Biochemist: The target is an Asp23/Gls24 family protein from Micromonospora: MTTRPSTGTNPGTGLATGTTGSERRPGDAADVARIAVQAASLVPGVSVVRPAAVRLDDRSVGLDLHLITWYGHSVPTIAETVRAVVADRVTAQTGLTVAVVTVTVDDLLVPGVDGPGAGTAAPEDG

The starting minibinder is: NRALVGAMYQLVEAMAVFDPEVARRHLRIANEALRNIGRLSRAELIRRLEEFKAALRELNRRYGGFKPPANQ

In silico complex, binder last:
């Protein structure tokens, strides 16, 4: 991203002109999203994590996560754990303040009922 | 079929985070399903479970998902 106001935004001099100070590049949002999804995926009982929606502010980040959980795990507990783990990982790896992590659970899978799921780590016989 | 009813209870727990009244209504339905588990078909239990999933998804849309407690 080139956001330097003093340049004519031309290709020949359009080197990646970094913003001064604590620039938030498009890669930063993608990195935050990747970190968040990876962290959420490690929480026991999480089956699928959808790509995170990231809102970067000057000093903070807001995260919206959508996930699918397995039967046998408390949904509110998973959501709380995901929020905590995601906030911790994002802060540790980026230094950004995590203002909010919102978790939406789109589905709860029951082995043998929802989808083929046979190859995934089912809570009982995985 | 026990797992299907168990999943209903887990969804009720989640609903209670957003709206205890909705959770209580679904808890009564889950209790009925448990009492009648030998009489209800697997297909009927799945259909009811899908209704619970839809209710939770609607609550998530309405309230914006699971968020940190306001007093923390």
């Amino acid at each position: 991203m080139t956001t330097r106001p003093s340049t004519g935004t031309n290709p020949g001099t359009g080197l990646a002109t970094g913003t001064t100070g604590s620039e938030r590049r498009p890669g930063d949002a993608a990195d935050v999203a990747r970190i968040a999804v990876q962290a959420a995926s490690l929480v026991p009982g999480v089956s699928v994590v959808r790509p995170a929606a990231v809102r970067l502010d000057d000093r903070s980040v807001g995260l919206d996560l959508h996930l699918i959980t397995w039967y046998g795990h408390s949904v509110p507990t998973i959501a709380e754990t995901v929020r905590a783990v995601v906030a911790d990982r994002v802060t540790a790896q980026t230094g950004l303040t995590v203002a909010v992590v919102t978790v939406t659970v789109d589905d709860l899978l029951v082995p043998g009922v929802d989808g083929p799921g046979a190859g995934t780590a089912a809570p009982e016989d995985g | 079929n026990r797992a299907l009813v168990g999943a209903m209870y887990q969804l009720v727990e989640a609903m209670a985070v957003f709206d205890p009244e909705v959770a209580r209504r679904h808890l009564r339905i889950a209790n009925e399903a448990l009492r009648n588990i030998g009489r209800l078909s697997r297909a009927e239990l799945i259909r009811r479970l899908e209704e619970f999933k839809a209710a939770l998804r609607e609550l998530n849309r309405r309230y914006g998902g699971f968020k940190p407690p306001a007093n923390q």

Every binding effect discussed here is a prediction drawn from modeled structures, with nothing measured.

Tell me whether mutating glycine 6 to glutamate and glutamate 13 to histidine makes binding better or worse.

Structural biologist: Far worse, by prediction. In the binder's first helix, Gly6 grazes target Tyr71, while Glu13 hydrogen-bonds to target Ser74 and rests against Pro76. The mutant cannot be placed reliably, so the cause is unclear.

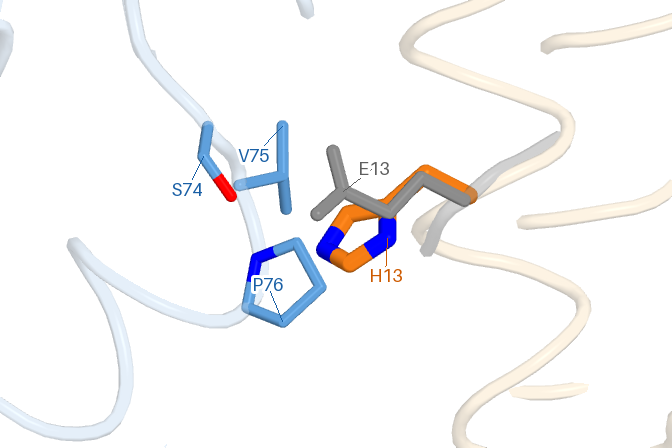
Glutamate 13 to histidine, overlaid on the earlier pose, with the old side chain gray, the new orange, and target Ser74, Val75 and Pro76 blue. The close-ups each come from a single predicted structure, whose polar contacts are dashed; the text goes by what most predictions agree on, which may be fewer bonds.

Biochemist: Does alanine 7 to aspartate with isoleucine 46 to valine give a stronger binder?

Structural biologist: No, it is predicted to be far weaker, with no dependable pose. Binder Ala7 originally lies against target Tyr71, and Ile46, in the third helix, against target Val113. Burying a charge or trimming a hydrophobic contact could each be costly.

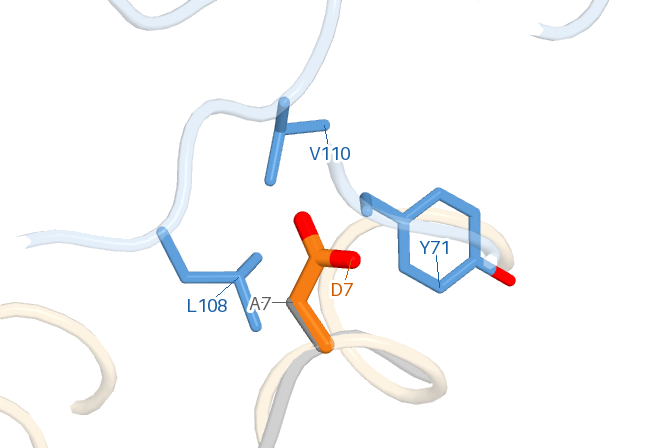
Alanine 7 to aspartate, overlaid on the earlier pose near target Tyr71, Leu108 and Val110.

Biochemist: Is glutamate 13 to histidine with asparagine 60 to serine an upgrade?

Structural biologist: No, a large predicted downgrade, and the docking becomes uncertain. Asn60, in the binder's third helix, touches target Thr104 and hydrogen-bonds to the Val105 backbone. Serine may be too short for that, though losing binder Glu13 could also matter.

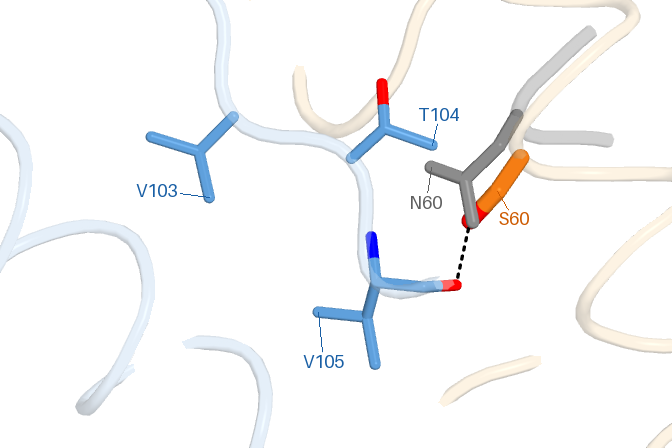
Asparagine 60 to serine near target Val103, Thr104 and Val105.

Biochemist: Estimate whether leucine 4 to arginine improves, impairs or maintains binding.

Structural biologist: It likely impairs binding, and the model finds no convincing placement. Binder Leu4 sits against Val110 and Val113 in a target loop, a greasy surface that probably suits a charged side chain poorly.

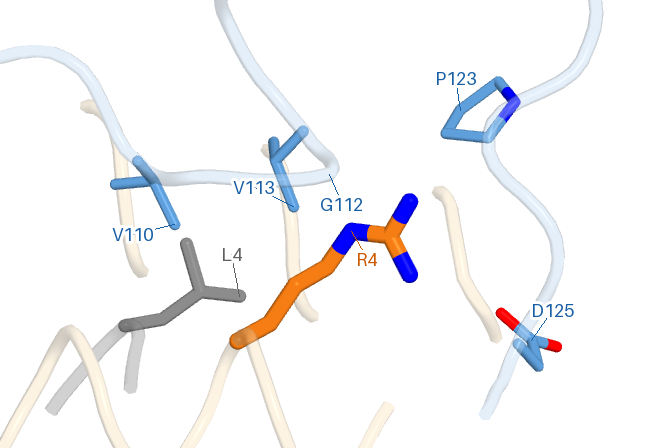
Leucine 4 to arginine near target Val110, Gly112 and Val113.

Biochemist: Is binding better or worse with alanine 7 to valine and lysine 67 to leucine?

Structural biologist: Far worse in the prediction, without a settled pose. Valine may crowd target Tyr71, but binder Lys67, a loop residue touching target Thr102, changes too, so neither can be singled out.

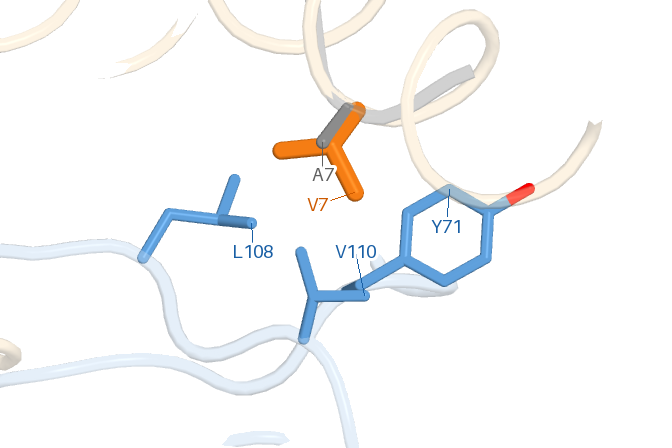
Alanine 7 to valine, overlaid on the earlier pose near target Tyr71, Leu108 and Val110.

Biochemist: Is the mutant with alanine 3 to isoleucine and lysine 67 to proline stronger?

Structural biologist: Yes, it is predicted to be far stronger and becomes the best design so far. Binder Ile3 keeps alanine's contact with target Tyr71 and also reaches Val110. Pro67 leans on target Arg83, where lysine meets Thr102. Extra hydrophobic coverage and a stiffer binder loop may both contribute.

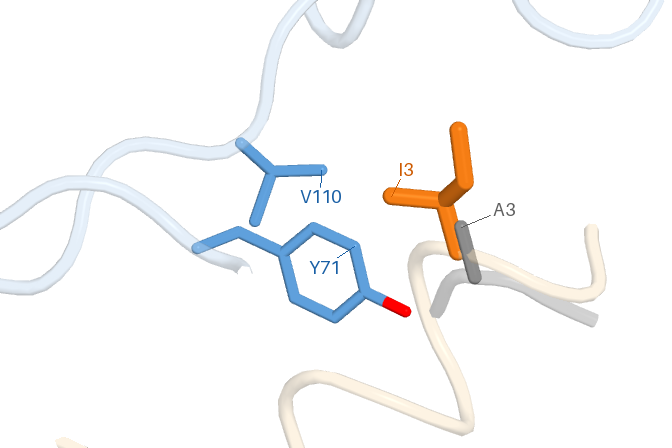
Alanine 3 to isoleucine near target Tyr71 and Val110.

Biochemist: Is adding leucine 11 to phenylalanine and glycine 64 to serine an upgrade?

Structural biologist: No, a large computed downgrade, with no trustworthy pose. Binder Leu11 nestles against target Leu108, and Gly64 skims target Thr102. A ring might not fit, or the binder's loop might need glycine's flexibility.

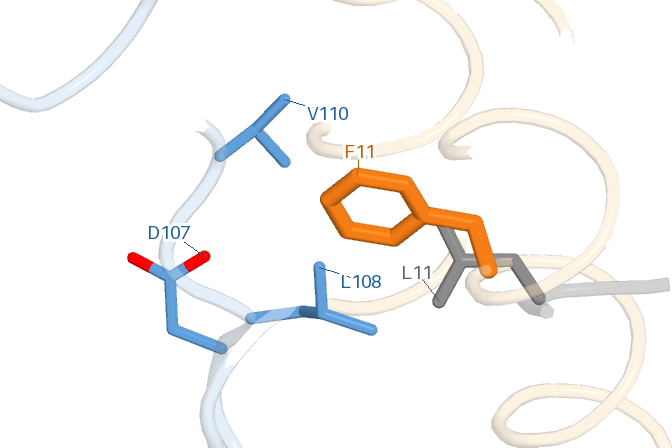
Leucine 11 to phenylalanine near target Asp107, Leu108 and Val110.

Biochemist: Estimate the effect of alanine 55 to serine with asparagine 60 to glutamine.

Structural biologist: Predicted binding improves, and both mutations are kept. In the best design so far, binder Asn60 contacts only target Thr104; the longer glutamine also meets Val105 and hydrogen-bonds to its backbone. Binder position 55 has no lasting target contact either way, though this pair cannot exclude a contribution from it.

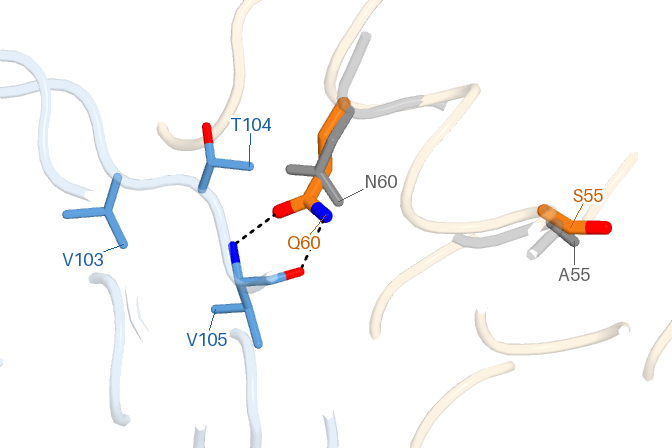
Asparagine 60 to glutamine and alanine 55 to serine, with target Val103, Thr104 and Val105.

Biochemist: Does leucine 56 to phenylalanine leave binding better or worse?

Structural biologist: Better, as modeled, so it carries forward. Leu56, in the binder's third helix, makes no consistent contact, whereas phenylalanine reaches target Val75 and Val105. The ring probably fills a hydrophobic gap between the target's helix and strand.

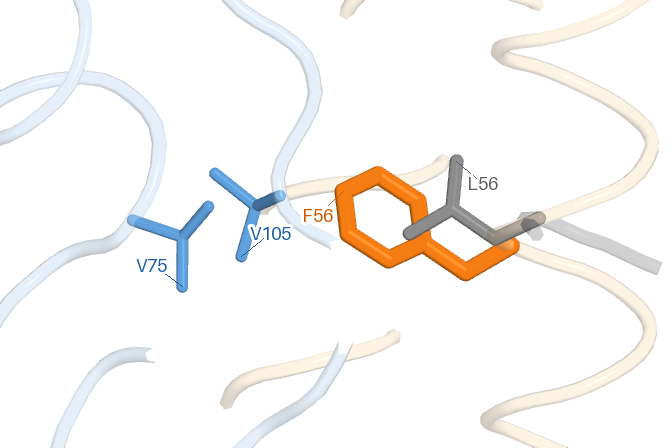
Leucine 56 to phenylalanine near target Val75 and Val105.

Biochemist: Does leucine 49 to isoleucine with phenylalanine 66 to tyrosine make a stronger binder?

Structural biologist: No, it is predicted to be equivalent and is not kept. In the binder's loop, Tyr66 preserves phenylalanine's contacts with target Val75, Pro76, Ala79 and Val103, including the backbone hydrogen bond to Val103. Ile49 loses a faint touch on target Val110. Elsewhere, target Asp114 gains a salt bridge to binder Lys53 but nears the like-charged Glu50, and the binder's first helix loses some packing.

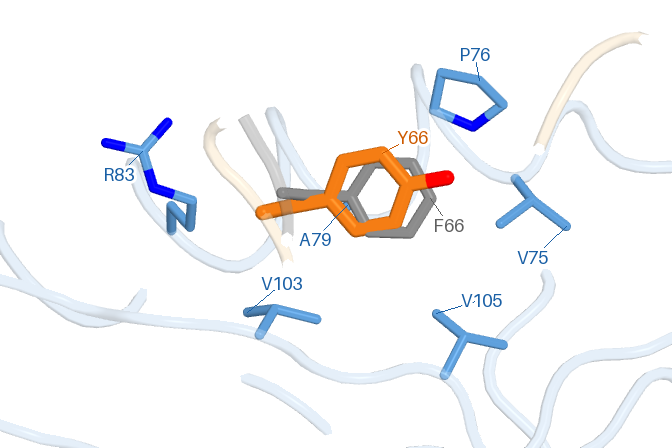
Phenylalanine 66 to tyrosine near target Val75, Pro76, Ala79 and Val103.

Biochemist: Is glycine 64 to asparagine an upgrade?

Structural biologist: No, a large predicted downgrade. Either residue only brushes target Thr102, but binder Phe66 loses its packing against target Val103, and Pro67 leaves target Arg83. Glycine may permit a loop shape that seats those neighbors.

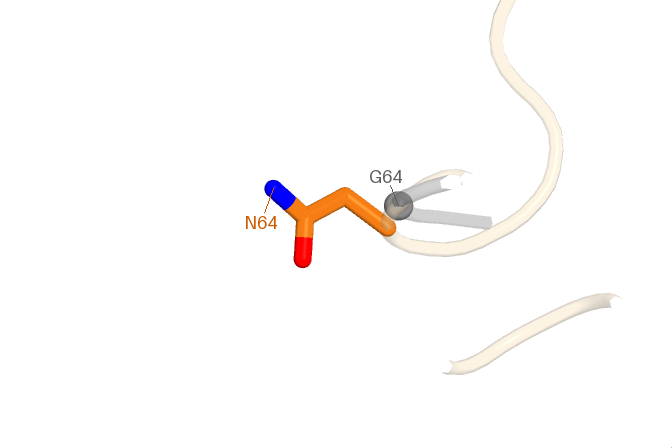
Glycine 64 to asparagine, with no target residue close enough to draw.

Biochemist: Estimate what isoleucine 3 to lysine with glutamine 10 to leucine does.

Structural biologist: It likely maintains modeled binding, and the best design so far stands. Both positions still touch target Tyr71, but Lys3 loses target Val110. Leu10 trades hydrogen bonds to the backbone of target Gly72 and His73 for contact with Leu108, which may compensate.

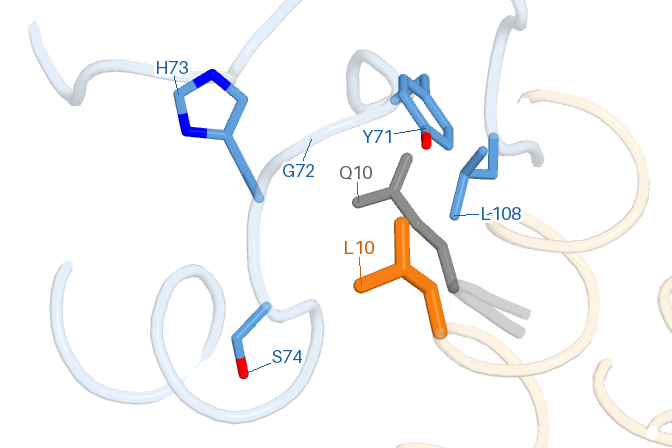
Glutamine 10 to leucine near target Tyr71, Gly72, His73 and Leu108.

Biochemist: Tell me whether phenylalanine 66 to valine with proline 67 to leucine binds better or worse.

Structural biologist: Far worse, by prediction. Binder Val66 retains the backbone bond to target Val103, adds one to Arg83 and touches Ala79 and Val105, but gives up packing against Val75, Pro76 and Val103. Leu67 hardly reaches target Arg83. The new contacts apparently cannot replace the lost ones.

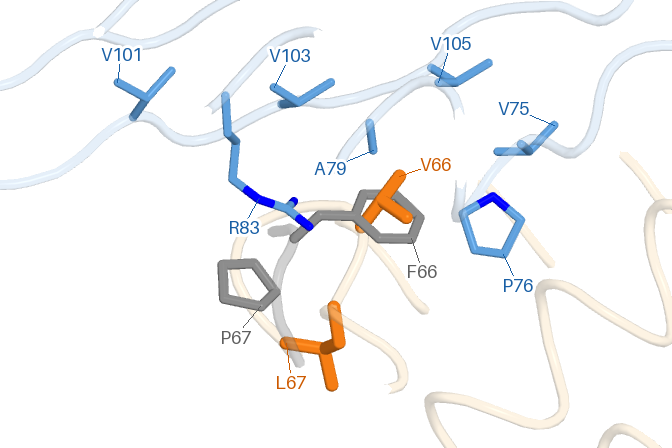
Phenylalanine 66 to valine and proline 67 to leucine near target Val75, Pro76, Ala79 and Arg83.

Biochemist: Is the mutant with arginine 57 to histidine and phenylalanine 66 to isoleucine stronger?

Structural biologist: No, far weaker in the model. Binder Arg57 forms a salt bridge with target Asp107 and hydrogen-bonds to the Asp106 backbone; histidine merely rests on Asp106. Binder Ile66 behaves like valine there, while Phe56 loses target Val75 and Pro67 loses target Arg83. Either mutation could be responsible.

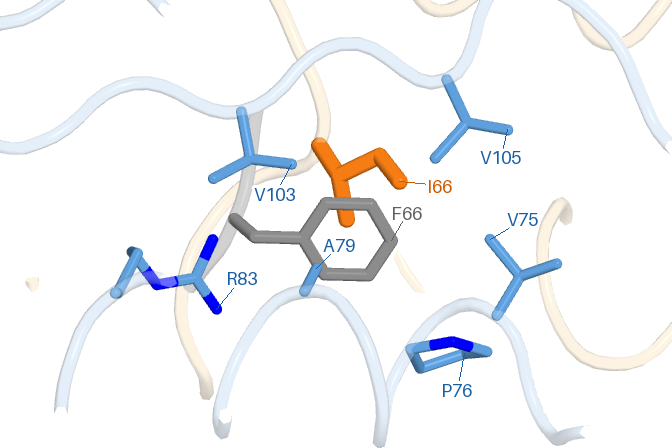
Phenylalanine 66 to isoleucine near target Val75, Pro76, Ala79 and Val103.

Biochemist: Is lysine 53 to arginine with phenylalanine 56 to tyrosine an upgrade?

Structural biologist: No, a large computed downgrade. Binder Arg53 keeps lysine's salt bridge to target Asp107 and hydrogen bond to the Leu108 backbone, adding a bridge to Asp114. Tyr56 exchanges packing against target Val75 and Val105 for a bond to the Val105 backbone, and binder Arg57 loses its bond to target Asp106. The hydroxyl may suit that hydrophobic spot poorly, though its effect is not isolated.

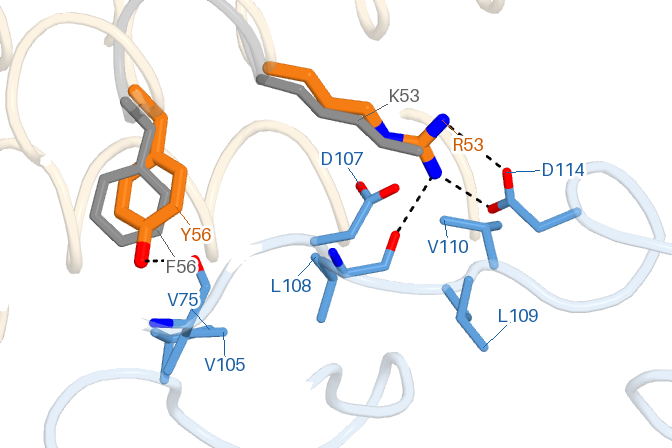
Lysine 53 to arginine and phenylalanine 56 to tyrosine near target Val75, Val105, Asp107 and Asp114.

Biochemist: Does leucine 40 to isoleucine with glutamate 50 to arginine improve, impair or maintain binding?

Structural biologist: It is expected to maintain it, and neither mutation is kept. Neither position steadily engages the target before or after. Binder Lys53 gains a salt bridge to target Asp114 without evident benefit.

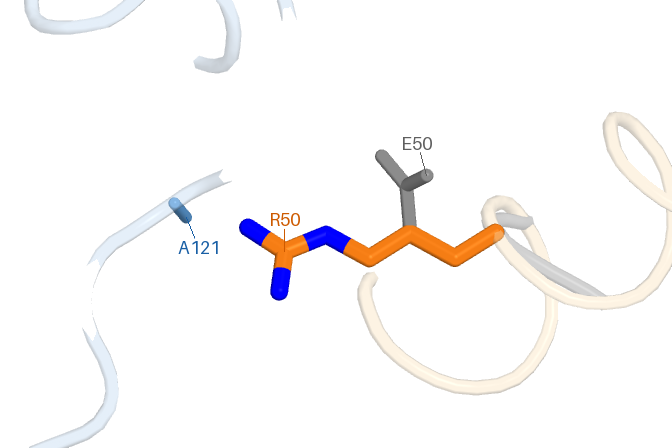
Glutamate 50 to arginine near target Ala121, with the old binder overlaid on the new pose.

Biochemist: Is binding better or worse with lysine 53 to tyrosine?

Structural biologist: Far worse, as predicted by the model, and no reliable pose emerges. Tyrosine lacks the charge that pairs binder Lys53 with target Asp107, suggesting that this link, along with the bond to the Leu108 backbone, anchors the third helix.

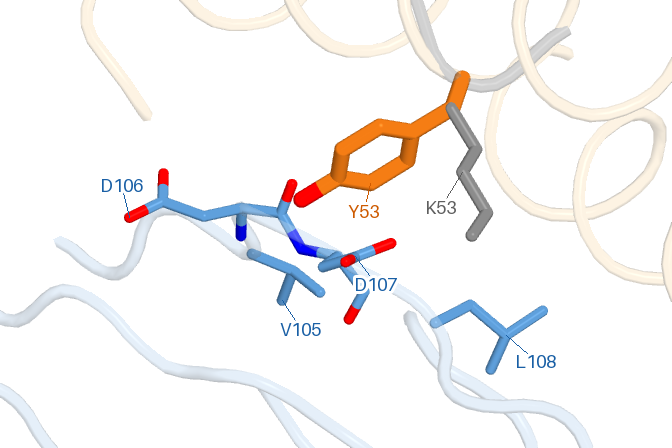
Lysine 53 to tyrosine, overlaid on the earlier pose near target Asp106, Asp107 and Leu108.

Biochemist: Is the glutamine 60 to asparagine mutant stronger?

Structural biologist: No, it is predicted to be weaker. Binder Asn60 still touches target Thr104 and bonds to the Val105 backbone, but no longer packs against Val105. Binder Phe66 picks up that contact, and Lys53 and Glu50 approach target Asp114, without making up the loss. Since binder Ser55 stays, this isolates a benefit from glutamine, probably its reach.

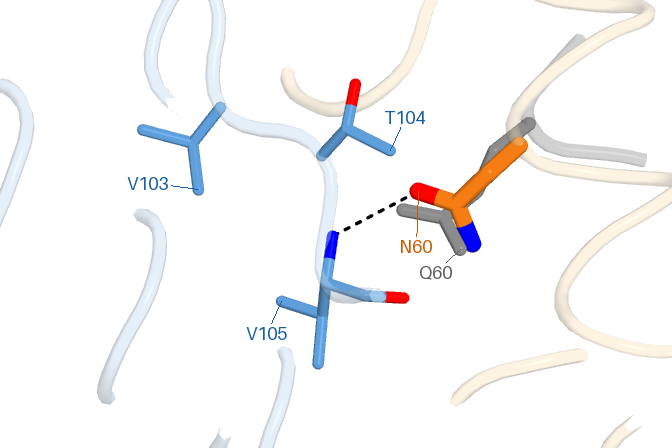
Glutamine 60 to asparagine near target Val103, Thr104 and Val105.

Biochemist: Is glutamate 51 to serine an upgrade?

Structural biologist: No, more of a predicted sidegrade, and it is not kept. This position in the binder's third helix has no persistent target contact with either side chain.

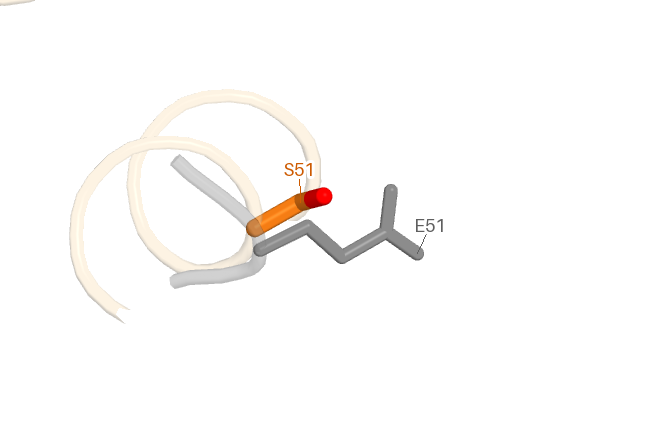
Glutamate 51 to serine, with no target residue close enough to draw.

Biochemist: Which design comes out best overall?

Structural biologist: The one carrying Ile3, Ser55, Phe56, Gln60 and Pro67, with a confidently modeled interface and far better predicted binding than the start: NRILVGAMYQLVEAMAVFDPEVARRHLRIANEALRNIGRLSRAELIRRLEEFKASFRELQRRYGGFPPPANQ

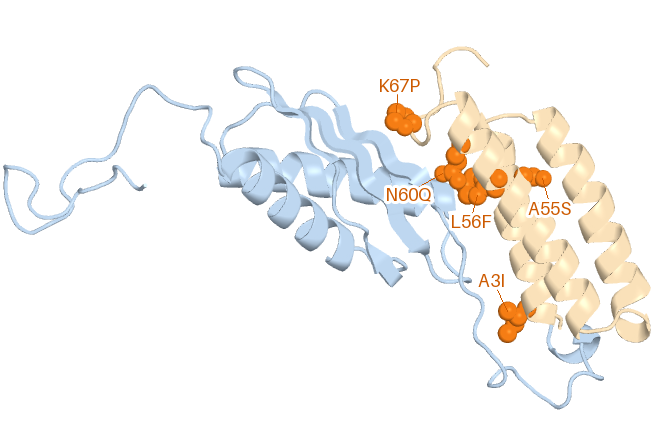
The final complex, with the target pale blue, the binder pale orange and the mutated side chains as orange spheres.

Biochemist: What does this target want from a binder?

Structural biologist: The predictions favor aromatic rings over the target's hydrophobic helix and strand: phenylalanine at binder position 56, and phenylalanine or apparently tyrosine at 66, in a loop with Gly64 and Pro67. They favor positive binder residues, Lys53 and Arg57, beside target Asp107, and Gln60 reaching target Val105. On the binder's first helix, Ile3, a small Ala7 and Gln10 cover target Tyr71, with some latitude at 3 and 10. Binder Leu11 meets target Leu108, while Glu13, Ala14 and Val17 cover target Ser74 to Pro76.

They argue against arginine at binder position 4, tyrosine at 53, and asparagine at 60 or 64. Less certainly, because the mutations come paired, they disfavor larger residues at 7, histidine at 13, tyrosine at 56, and valine or isoleucine at 66.